The target is a bacterial DUF4435 domain-containing protein.

Target sequence: MGKENYNKKLLVEGNDDKHVIFALCEKFSITENFDVIDCKSKESVIEKMPIYLKTSDIEIIGLIIDADCDIFDSYKSICSKLSNIGYKLPNILPKEGLILSEPDKVKIAIWIMPNNKINGMLEDFIAFLIPQDDKLPPLIDDFLNTIEEKKLNKYKPIHRAKTFIHSYLAVQEDPGTPMGLAITKRYLTTDEKNCLNLINWLKKTFRD

Starting minibinder: DEERLEAYRELFREFVENRLEAYVEDDEDGFEKLAESFRRALANYAPPNEESQEVLEEFLEELRELYDEER

The predicted pose of the binder on its target:
């Protein structure tokens, strides 16, 4: 089924982000009255944002990017672009995510993975959704720690979160299930506080 | 500075909430494995230096107390 071209956009870094958002919207009955745009990179999200803002019919733009190694730099990059366009952003990104709704301006919403407060990426957010009493995480940590100590890991240190989540998903009932589908299949819980904050941010961003 | 120190505290809180319970069932090695997991989480967050080492030691002391209470 073809999607309508909505005047409400959510810009994300990648395909996995997009599918995680779809799975969450379906699970929490959030009406998808907005387009989720896979921008392919953090840099592209930040570059495309002002382009969408200049489109005459745009009502709402949400951004989801990874903090990566420096959440403060990631947030400052967004602030710099938006300041040049006349938005006043707070110095500190709220834990619940940012929503700027000013008269006669496009509504802007910002979420920085995993939880607006710490460094990391989508996979660190997904790790919050592992049941707290699950015995797999310590075993996976031991595995990854051992191969890193022996210098047998082929992944870069910045990708450990990806390796961790993929290892967790590799041992589920359907091995190798993608993160979005893992939410749908309930391999991951969604009553966790950071997840509920993201859901509330999505609802507040795109209502109306 | 203060914002970065609060981010370290937030990392610690999330780590405790998400990982502590899973490690408690280990016998002699449980805390040491939990502590190593936190050391790596902090190192991925901020490269080691004297400031982050002092913060790490403070968090490991608190982590020991929480582990002993949970066990």
């Amino acid at each position: 089924m073809g999607k309508e071209n909505y005047n409400k956009k959510l810009l994300v870094e990648g395909n996995d982000d997009k599918h995680v958002i779809f799975a969450l919207c379906e699970k929490f009955s959030i009406t998808e009255n907005f387009d989720v745009i896979d921008c392919k990179s953090k840099e592209s999200v930040i570059e495309k944002m002002p382009i969408y803002l200049k489109t005459s019919d745009i009502e709402i733009i949400g951004l989801i990017i990874d903090a990566d190694c420096d959440i403060f730099d990631s947030y400052k990059s967004i602030c710099s672009k938006l300041s040049n366009i006349g938005y006043k952003l707070p110095n500190i990104l709220p834990k619940e995510g940012l929503i700027l709704s000013e008269p006669d301006k496009v509504k802007i919403a910002i979420w920085i993975m995993p939880n607006n407060k710490i460094n990391g990426m989508l996979e660190d957010f997904i790790a919050f959704l592992i049941p707290q009493d699950d015995k797999l995480p310590p075993l996976i940590d031991d595995f990854l720690n051992t191969i890193e100590e022996k210098k047998l890991n082929k992944y870069k240190p910045i990708h450990r979160a990806k390796t961790f989540i993929h290892s967790y998903l590799a041992v589920q009932e359907d091995p190798g299930t993608p993160m979005g589908l893992a939410i749908t299949k309930r391999y991951l819980t969604t009553d966790e506080k950071n997840c509920l904050n993201l859901i509330n941010w999505l609802k507040k961003t795109f209502r109306d | 500075d203060e914002e970065r120190l609060e981010a370290y505290r937030e990392l610690f809180r999330e780590f405790v909430e998400n990982r502590l319970e899973a490690y408690v069932e280990d016998d002699e090695d449980g805390f040491e494995k939990l502590a190593e997991s936190f050391r790596r989480a902090l190192a991925n967050y901020a490269p080691p230096n004297e400031e982050s080492q002092e913060v790490l030691e403070e968090f490991l002391e608190e982590l020991r107390e929480l582990y002993d209470e949970e066990r």

All structures and binding outcomes here are computational predictions, and none has been measured.

## Mutant 1: E17R, Y23W, E25L, E36I

In the binder, Glu17 forms a salt bridge with target Lys193 and a backbone hydrogen bond to Gln132. Binder Tyr23 rests on target Pro138 and hydrogen-bonds to Asp141. The binder's Glu25 has no steady partner, and its Glu36 sits near target Glu149.

Q: If you tried these four substitutions together, what would you anticipate for binding?

A: A large predicted decline. The mutant cannot be placed reliably on the target, so no single substitution can be blamed. The starting design remains the parent sequence.

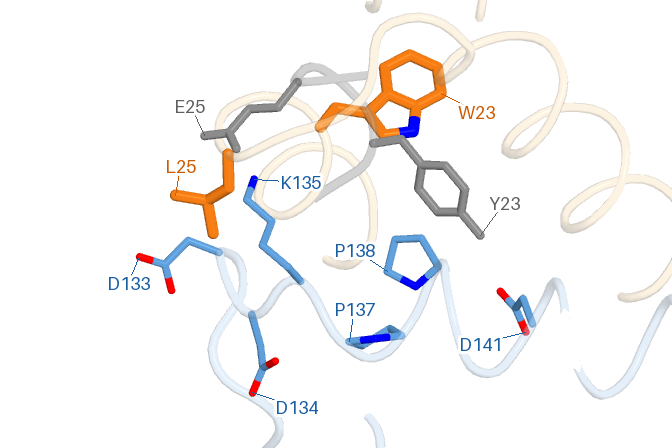
Y23W and E25L overlaid on the parent's pose, with old side chains gray, new ones orange, and target residues, including Lys135, Pro138 and Asp141, blue. Each close-up shows one of several predicted models, with close polar atoms joined by dashes; only those that persist from model to model count as bonds in the text.

## Mutant 2: E10L, E21Q, Y23L, E25F

These substitutions all fall in the binder's first helix. Glu10 touches target Lys117 and Ile118, Glu21 lies against target Asp133, Tyr23 meets target Pro138 and Asp141, and Glu25 is unpaired.

Q: Is this set neutral as far as predicted binding goes?

A: No, it is strongly detrimental, and no dependable binding mode emerges. Both mutants so far replace Tyr23, which suggests that it matters, though neither isolates it.

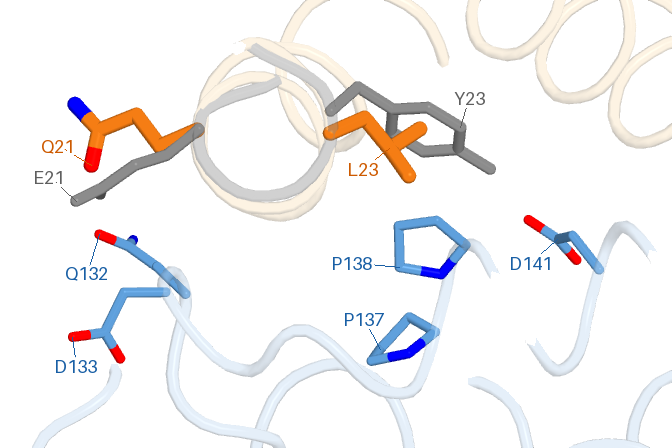
E21Q and Y23L overlaid on the parent's pose beside target Asp133, Pro138 and Asp141.

## Mutant 3: L11F

Leu11, in the binder's first helix, leans on target Ile118.

Q: How should L11F rank against the parent sequence in predicted binding?

A: Above it, so L11F is carried forward. Phe11 still meets Ile118, and its larger ring may cover that hydrophobic side chain better. Elsewhere, binder Arg19 gains contact with target Pro137, while binder Glu17 loses its backbone hydrogen bond to target Gln132.

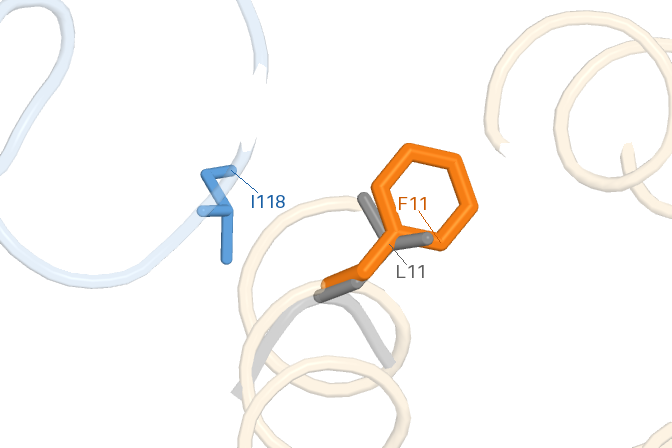
L11F beside target Ile118.

## Mutant 4: E10D

In the new parent sequence, Glu10 hydrogen-bonds to target Asn115 and touches Lys117 and Ile118.

Q: I only have budget for mutants that improve binding. Does E10D qualify?

A: It doesn't; predicted binding is flat, and Glu10 stays. The shorter aspartate reaches only Lys117, and a salt bridge from binder Glu25 to target Lys135 also disappears. The lost contacts appear to contribute little.

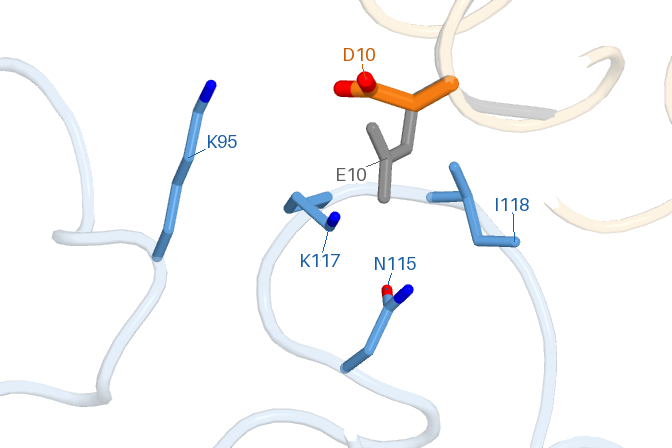
E10D with target Asn115, Lys117 and Ile118.

## Mutant 5: S37T

Ser37, in the binder's second helix, hydrogen-bonds to target Asp141.

Q: Is S37T likely to make the binder stickier?

A: Yes, it is predicted to be stickier and joins the parent sequence. Thr37 sits against Asp141 and hydrogen-bonds to target Asn145, while binder Tyr23 also settles against Asp141. Threonine keeps a hydroxyl and adds a methyl group, which probably gives a closer fit to this polar stretch of target helix.

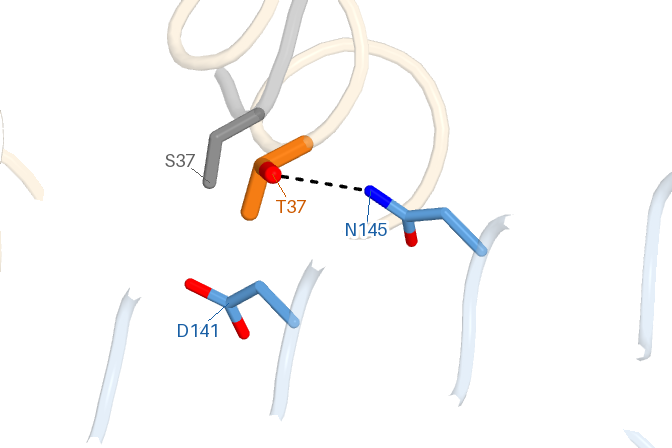
S37T with target Asp141 and Asn145.

## Mutant 6: N44V

Farther along the second helix, binder Asn44 touches target Pro157.

Q: Does N44V leave binding intact?

A: Yes, predicted binding is essentially untouched, and the parent sequence stands. Valine contacts target Pro157, Ile158 and Arg160. Its binder neighbor Tyr45 leaves target Ile118 and picks up Asp68, Cys69 and Gly120. The broader contact brings no clear benefit here.

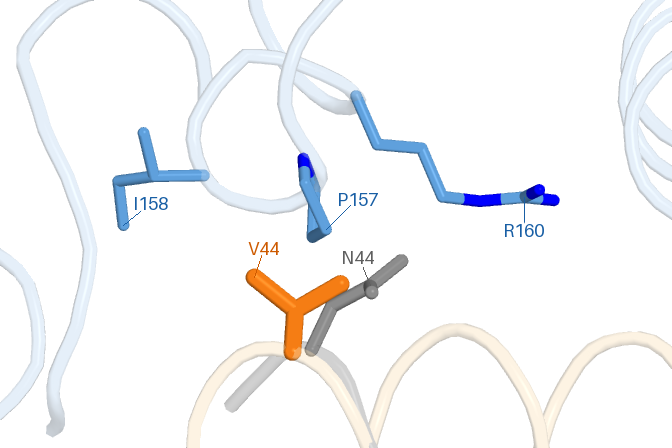
N44V with target Pro157, Ile158 and Arg160.

## Mutant 7: T37R

Binder Thr37 lies against target Asp141 and hydrogen-bonds to Asn145. Arginine brings a long, positively charged side chain.

Q: What outcome for binding would you anticipate from T37R?

A: A steep predicted decline. Arg37 forms a salt bridge with Asp141 and reaches target Phe164, but the binder shifts. Despite some new contacts elsewhere, its Glu3 leaves target Phe72 and Ile92, and its Arg4 loses a salt bridge to target Asp70. Accommodating arginine seems to cost the far end of the interface.

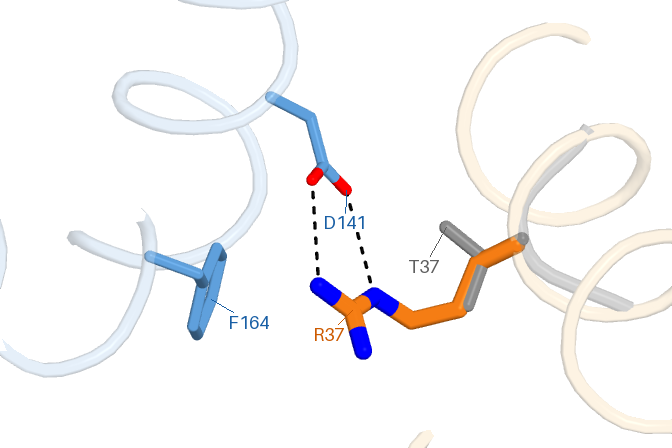
T37R with target Asp141 and Phe164, the parent binder overlaid on the mutant's pose.

## Mutant 8: T37F

This substitution puts an aromatic ring where binder Thr37 meets target Asp141 and Asn145.

Q: Is T37F a neutral change for binding?

A: No, it is predicted to be highly detrimental, leaving the binder's placement uncertain. Phenylalanine cannot supply threonine's hydrogen bond and is probably too bulky for the site.

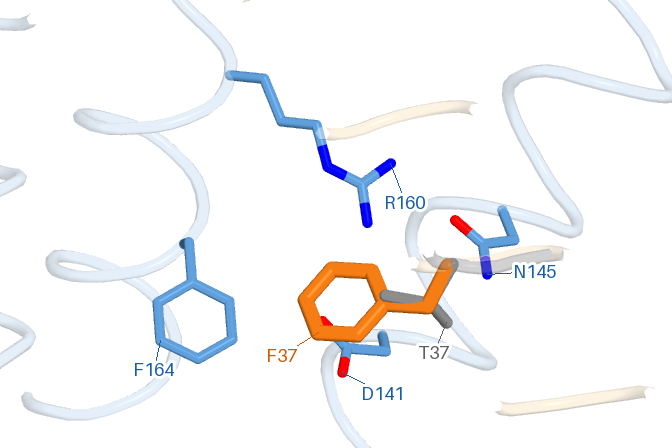
T37F overlaid on the parent's pose near target Asp141, Asn145, Arg160 and Phe164.

## Mutant 9: E3A, A7V, E14Q, N44V

Binder Glu3 touches target Phe72 and Ile92, and binder Ala7 also meets Phe72. Binder Glu14 rests on target Phe128, hydrogen-bonds to Asn194 and pairs with Lys193, but lies near the like-charged Glu192. Binder Asn44 touches target Pro157.

Q: Where should this combination rank against the parent sequence?

A: Above it in predicted binding, and all four substitutions are carried forward. Ala3 retains Phe72, while Val7 spans target Phe72 and Ile118. Gln14 keeps Phe128 and Asn194, shedding both the salt bridge and the like-charge pairing. Val44 adds target Ile158 and Arg160, binder Tyr45 rearranges as in mutant 6, and binder Glu10 leaves Ile118.

Better hydrophobic packing and less repulsion are plausible reasons. N44V alone is neutral, so the gain presumably needs at least one of the others, but none is isolated.

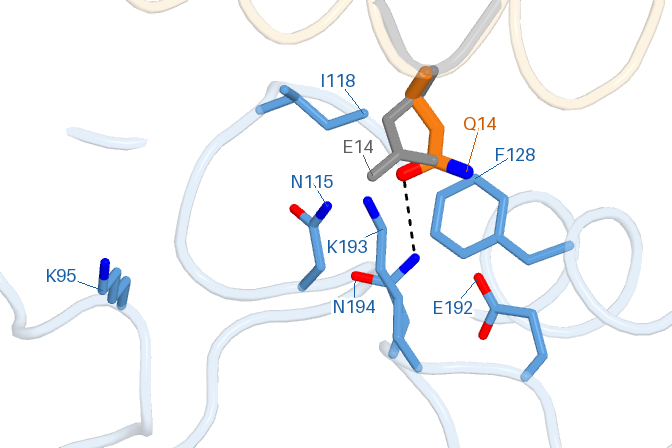
E14Q with target Phe128, Glu192, Lys193 and Asn194.

## Mutant 10: R13E

Arg13, in the binder's first helix, has no lasting contact with the target.

Q: On a budget reserved for improvements, does R13E qualify?

A: It doesn't; computed binding is flat. Glu13 finds no partner either, which probably explains why the charge reversal is tolerated. Binder Glu36 gains contact with target Asn145, to no evident effect.

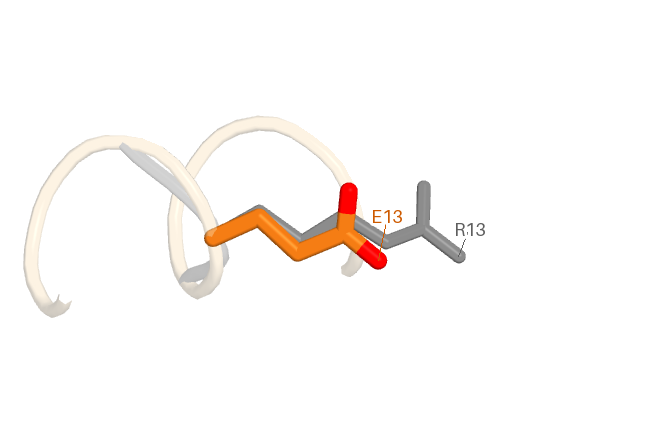
R13E, with no target residue near enough to draw.

## Mutant 11: E28A

Glu28 sits in the loop between the binder's first two helices, without a regular target partner.

Q: Is E28A likely to make the binder stickier?

A: No, binding is expected to be unchanged. Ala28 also stays clear of the target, so removing the charge likely takes nothing from the interface.

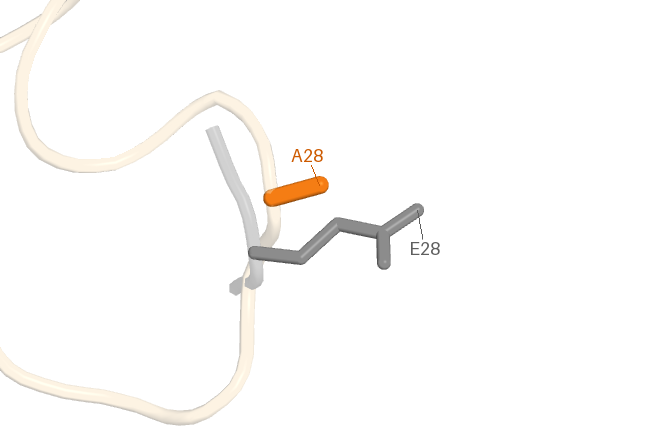
E28A, with no target residue within drawing range.

## Mutant 12: D26G

Asp26, near the end of the binder's first helix, does not consistently touch the target.

Q: Does D26G leave binding intact?

A: Yes, predicted binding is about the same, and Asp26 is kept. Gly26 makes no steady contact, though binder Glu36 again meets target Asn145. Glycine can loosen a helix, but that may matter little so near its end.

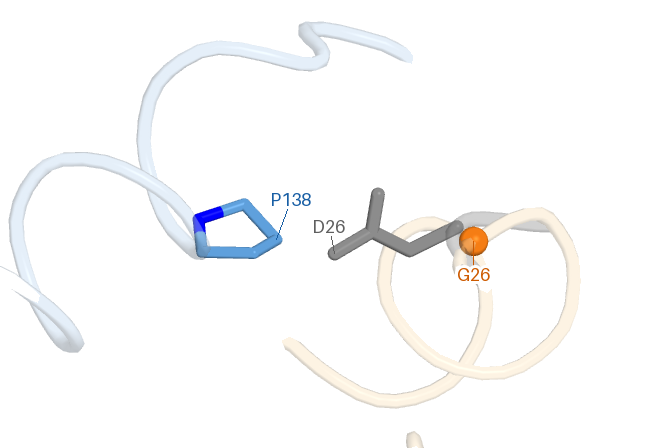
D26G with target Pro138.

## Mutant 13: Y45E

Tyr45, in the binder's second helix, nestles among target Asp68, Cys69, Asn119, Gly120, Met121, Asp124 and Ile158, and hydrogen-bonds to Asp124.

Q: If you tried Y45E, what would you anticipate?

A: A decline in predicted binding. Glu45 engages only Asn119, through packing and hydrogen bonds, and binder Val44 loses target Ile158 and Arg160. The ring probably fills a space that glutamate cannot, and a negative charge seems ill suited to a site bordered by aspartates.

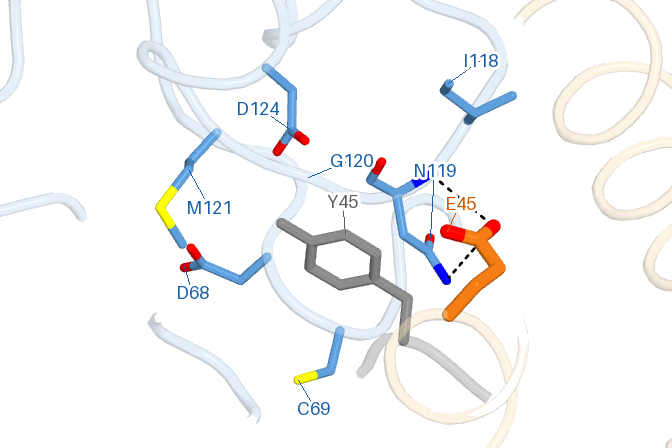
Y45E with target Asp68, Cys69, Asn119, Met121 and Asp124.

## Mutant 14: E10D

In the current parent sequence, binder Glu10 touches only target Lys117.

Q: If I can only afford improvements, does E10D qualify in this background?

A: It doesn't; predicted binding is flat again. Asp10 keeps Lys117, and binder Gln14 gains contact with target Ile118. Either acidic side chain appears adequate.

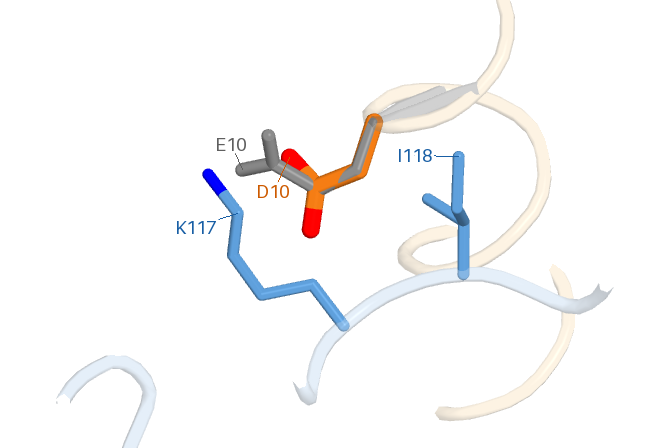
E10D with target Lys117 and Ile118.

## Mutant 15: A22L

Ala22, in the binder's first helix, rests on target Pro138.

Q: Should A22L make the binder stickier?

A: No, modelled binding is unchanged. Leucine reaches target Pro137 as well, and binder Glu36 meets target Asn145. However, binder Asn18 and Glu21 lose touch with target Phe128 and Asp133, respectively. The gains and losses may cancel.

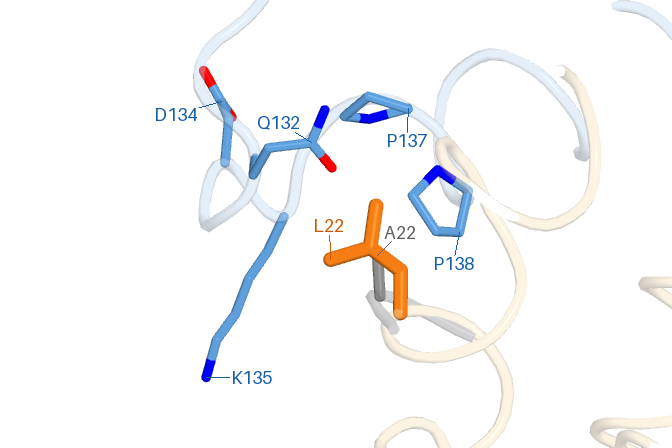
A22L with target Lys135, Pro137 and Pro138.

## Mutant 16: T37Q

Binder Thr37 still touches target Asp141 and hydrogen-bonds to Asn145. Glutamine is also polar and uncharged, but longer.

Q: Does T37Q leave binding intact?

A: No, it impairs predicted binding. Gln37 keeps both interactions, so its own contacts don't explain the drop. Elsewhere, among other shifts, binder Val7 loses target Ile118, binder Tyr23 no longer packs against Asp141, and binder Arg40 nears the like-charged target Arg160. The extra length may disturb the surrounding fit, consistent with the arginine and phenylalanine results.

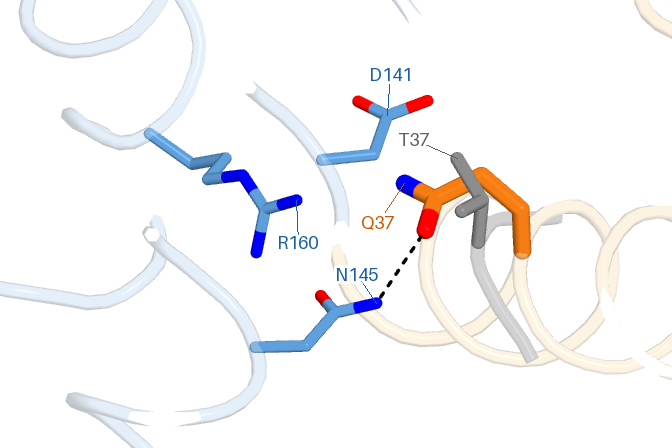
T37Q with target Asp141, Asn145 and Arg160.

## Mutant 17: E21K

Binder Glu21 lies against target Asp133, placing two negative charges close together.

Q: How should E21K rank against the parent sequence?

A: Level with it in predicted binding, so Glu21 stays. Lys21 touches Asp133 without forming a salt bridge, and binder Glu17 gains a hydrogen bond to target Gln132. The original repulsion is probably mild, perhaps screened by water.

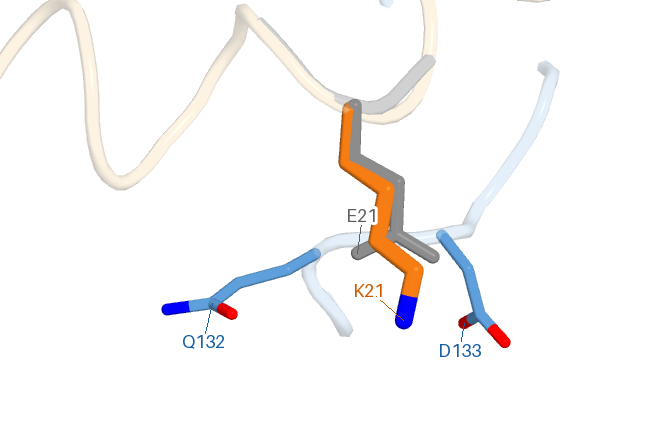
E21K with target Gln132 and Asp133.

## Mutant 18: E21A

Here the same binder glutamate, beside target Asp133, is trimmed to a methyl group.

Q: Is E21A neutral as far as binding goes?

A: Yes, it is predicted to be neutral. Ala21 has no steady target contact. With negative, positive and small side chains all faring alike, this position seems to contribute little.

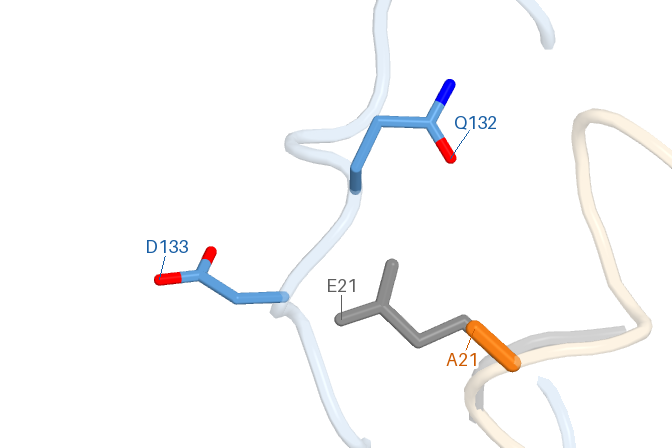
E21A with target Gln132 and Asp133.

## What the predictions favor

The best design is mutant 9, which carries E3A, A7V, L11F, E14Q, S37T and N44V. It is predicted to bind far better than the start, with a confidently modelled interface.

Final sequence: DEARLEVYREFFRQFVENRLEAYVEDDEDGFEKLAETFRRALAVYAPPNEESQEVLEEFLEELRELYDEER

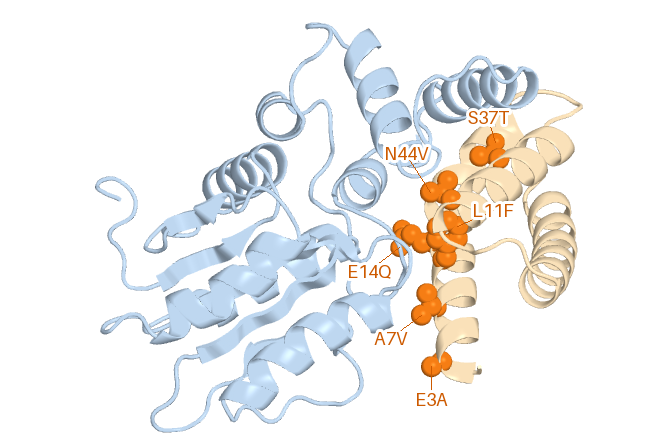
The final complex, with the target pale blue, the binder pale orange and side chains that differ from the start as orange spheres.

Along the binder's first helix, the predictions favor hydrophobic cover for target Phe72 and Ile118. Phe11 helps on its own, while Ala3, Val7 and the uncharged Gln14 are supported only as a group with Val44. Along the second helix, they favor a compact, hydroxyl-bearing threonine at position 37, facing target Asp141 and Asn145, and tyrosine over glutamate at position 45, reaching target Asp124.

The final model also keeps salt bridges from binder Arg4 to target Asp70, Arg19 to Asp141, and Arg40 to Glu148 and Glu149, though these arginines are never substituted. Binder Tyr23 looks worth keeping, with the caveat that it is only changed alongside other residues.

The substitutions tried singly at binder positions 10, 13, 21, 22, 26 and 28 make little predicted difference. What the predictions most clearly disfavor is a long or bulky side chain at position 37, even one of complementary charge, and an acid in place of the ring at position 45.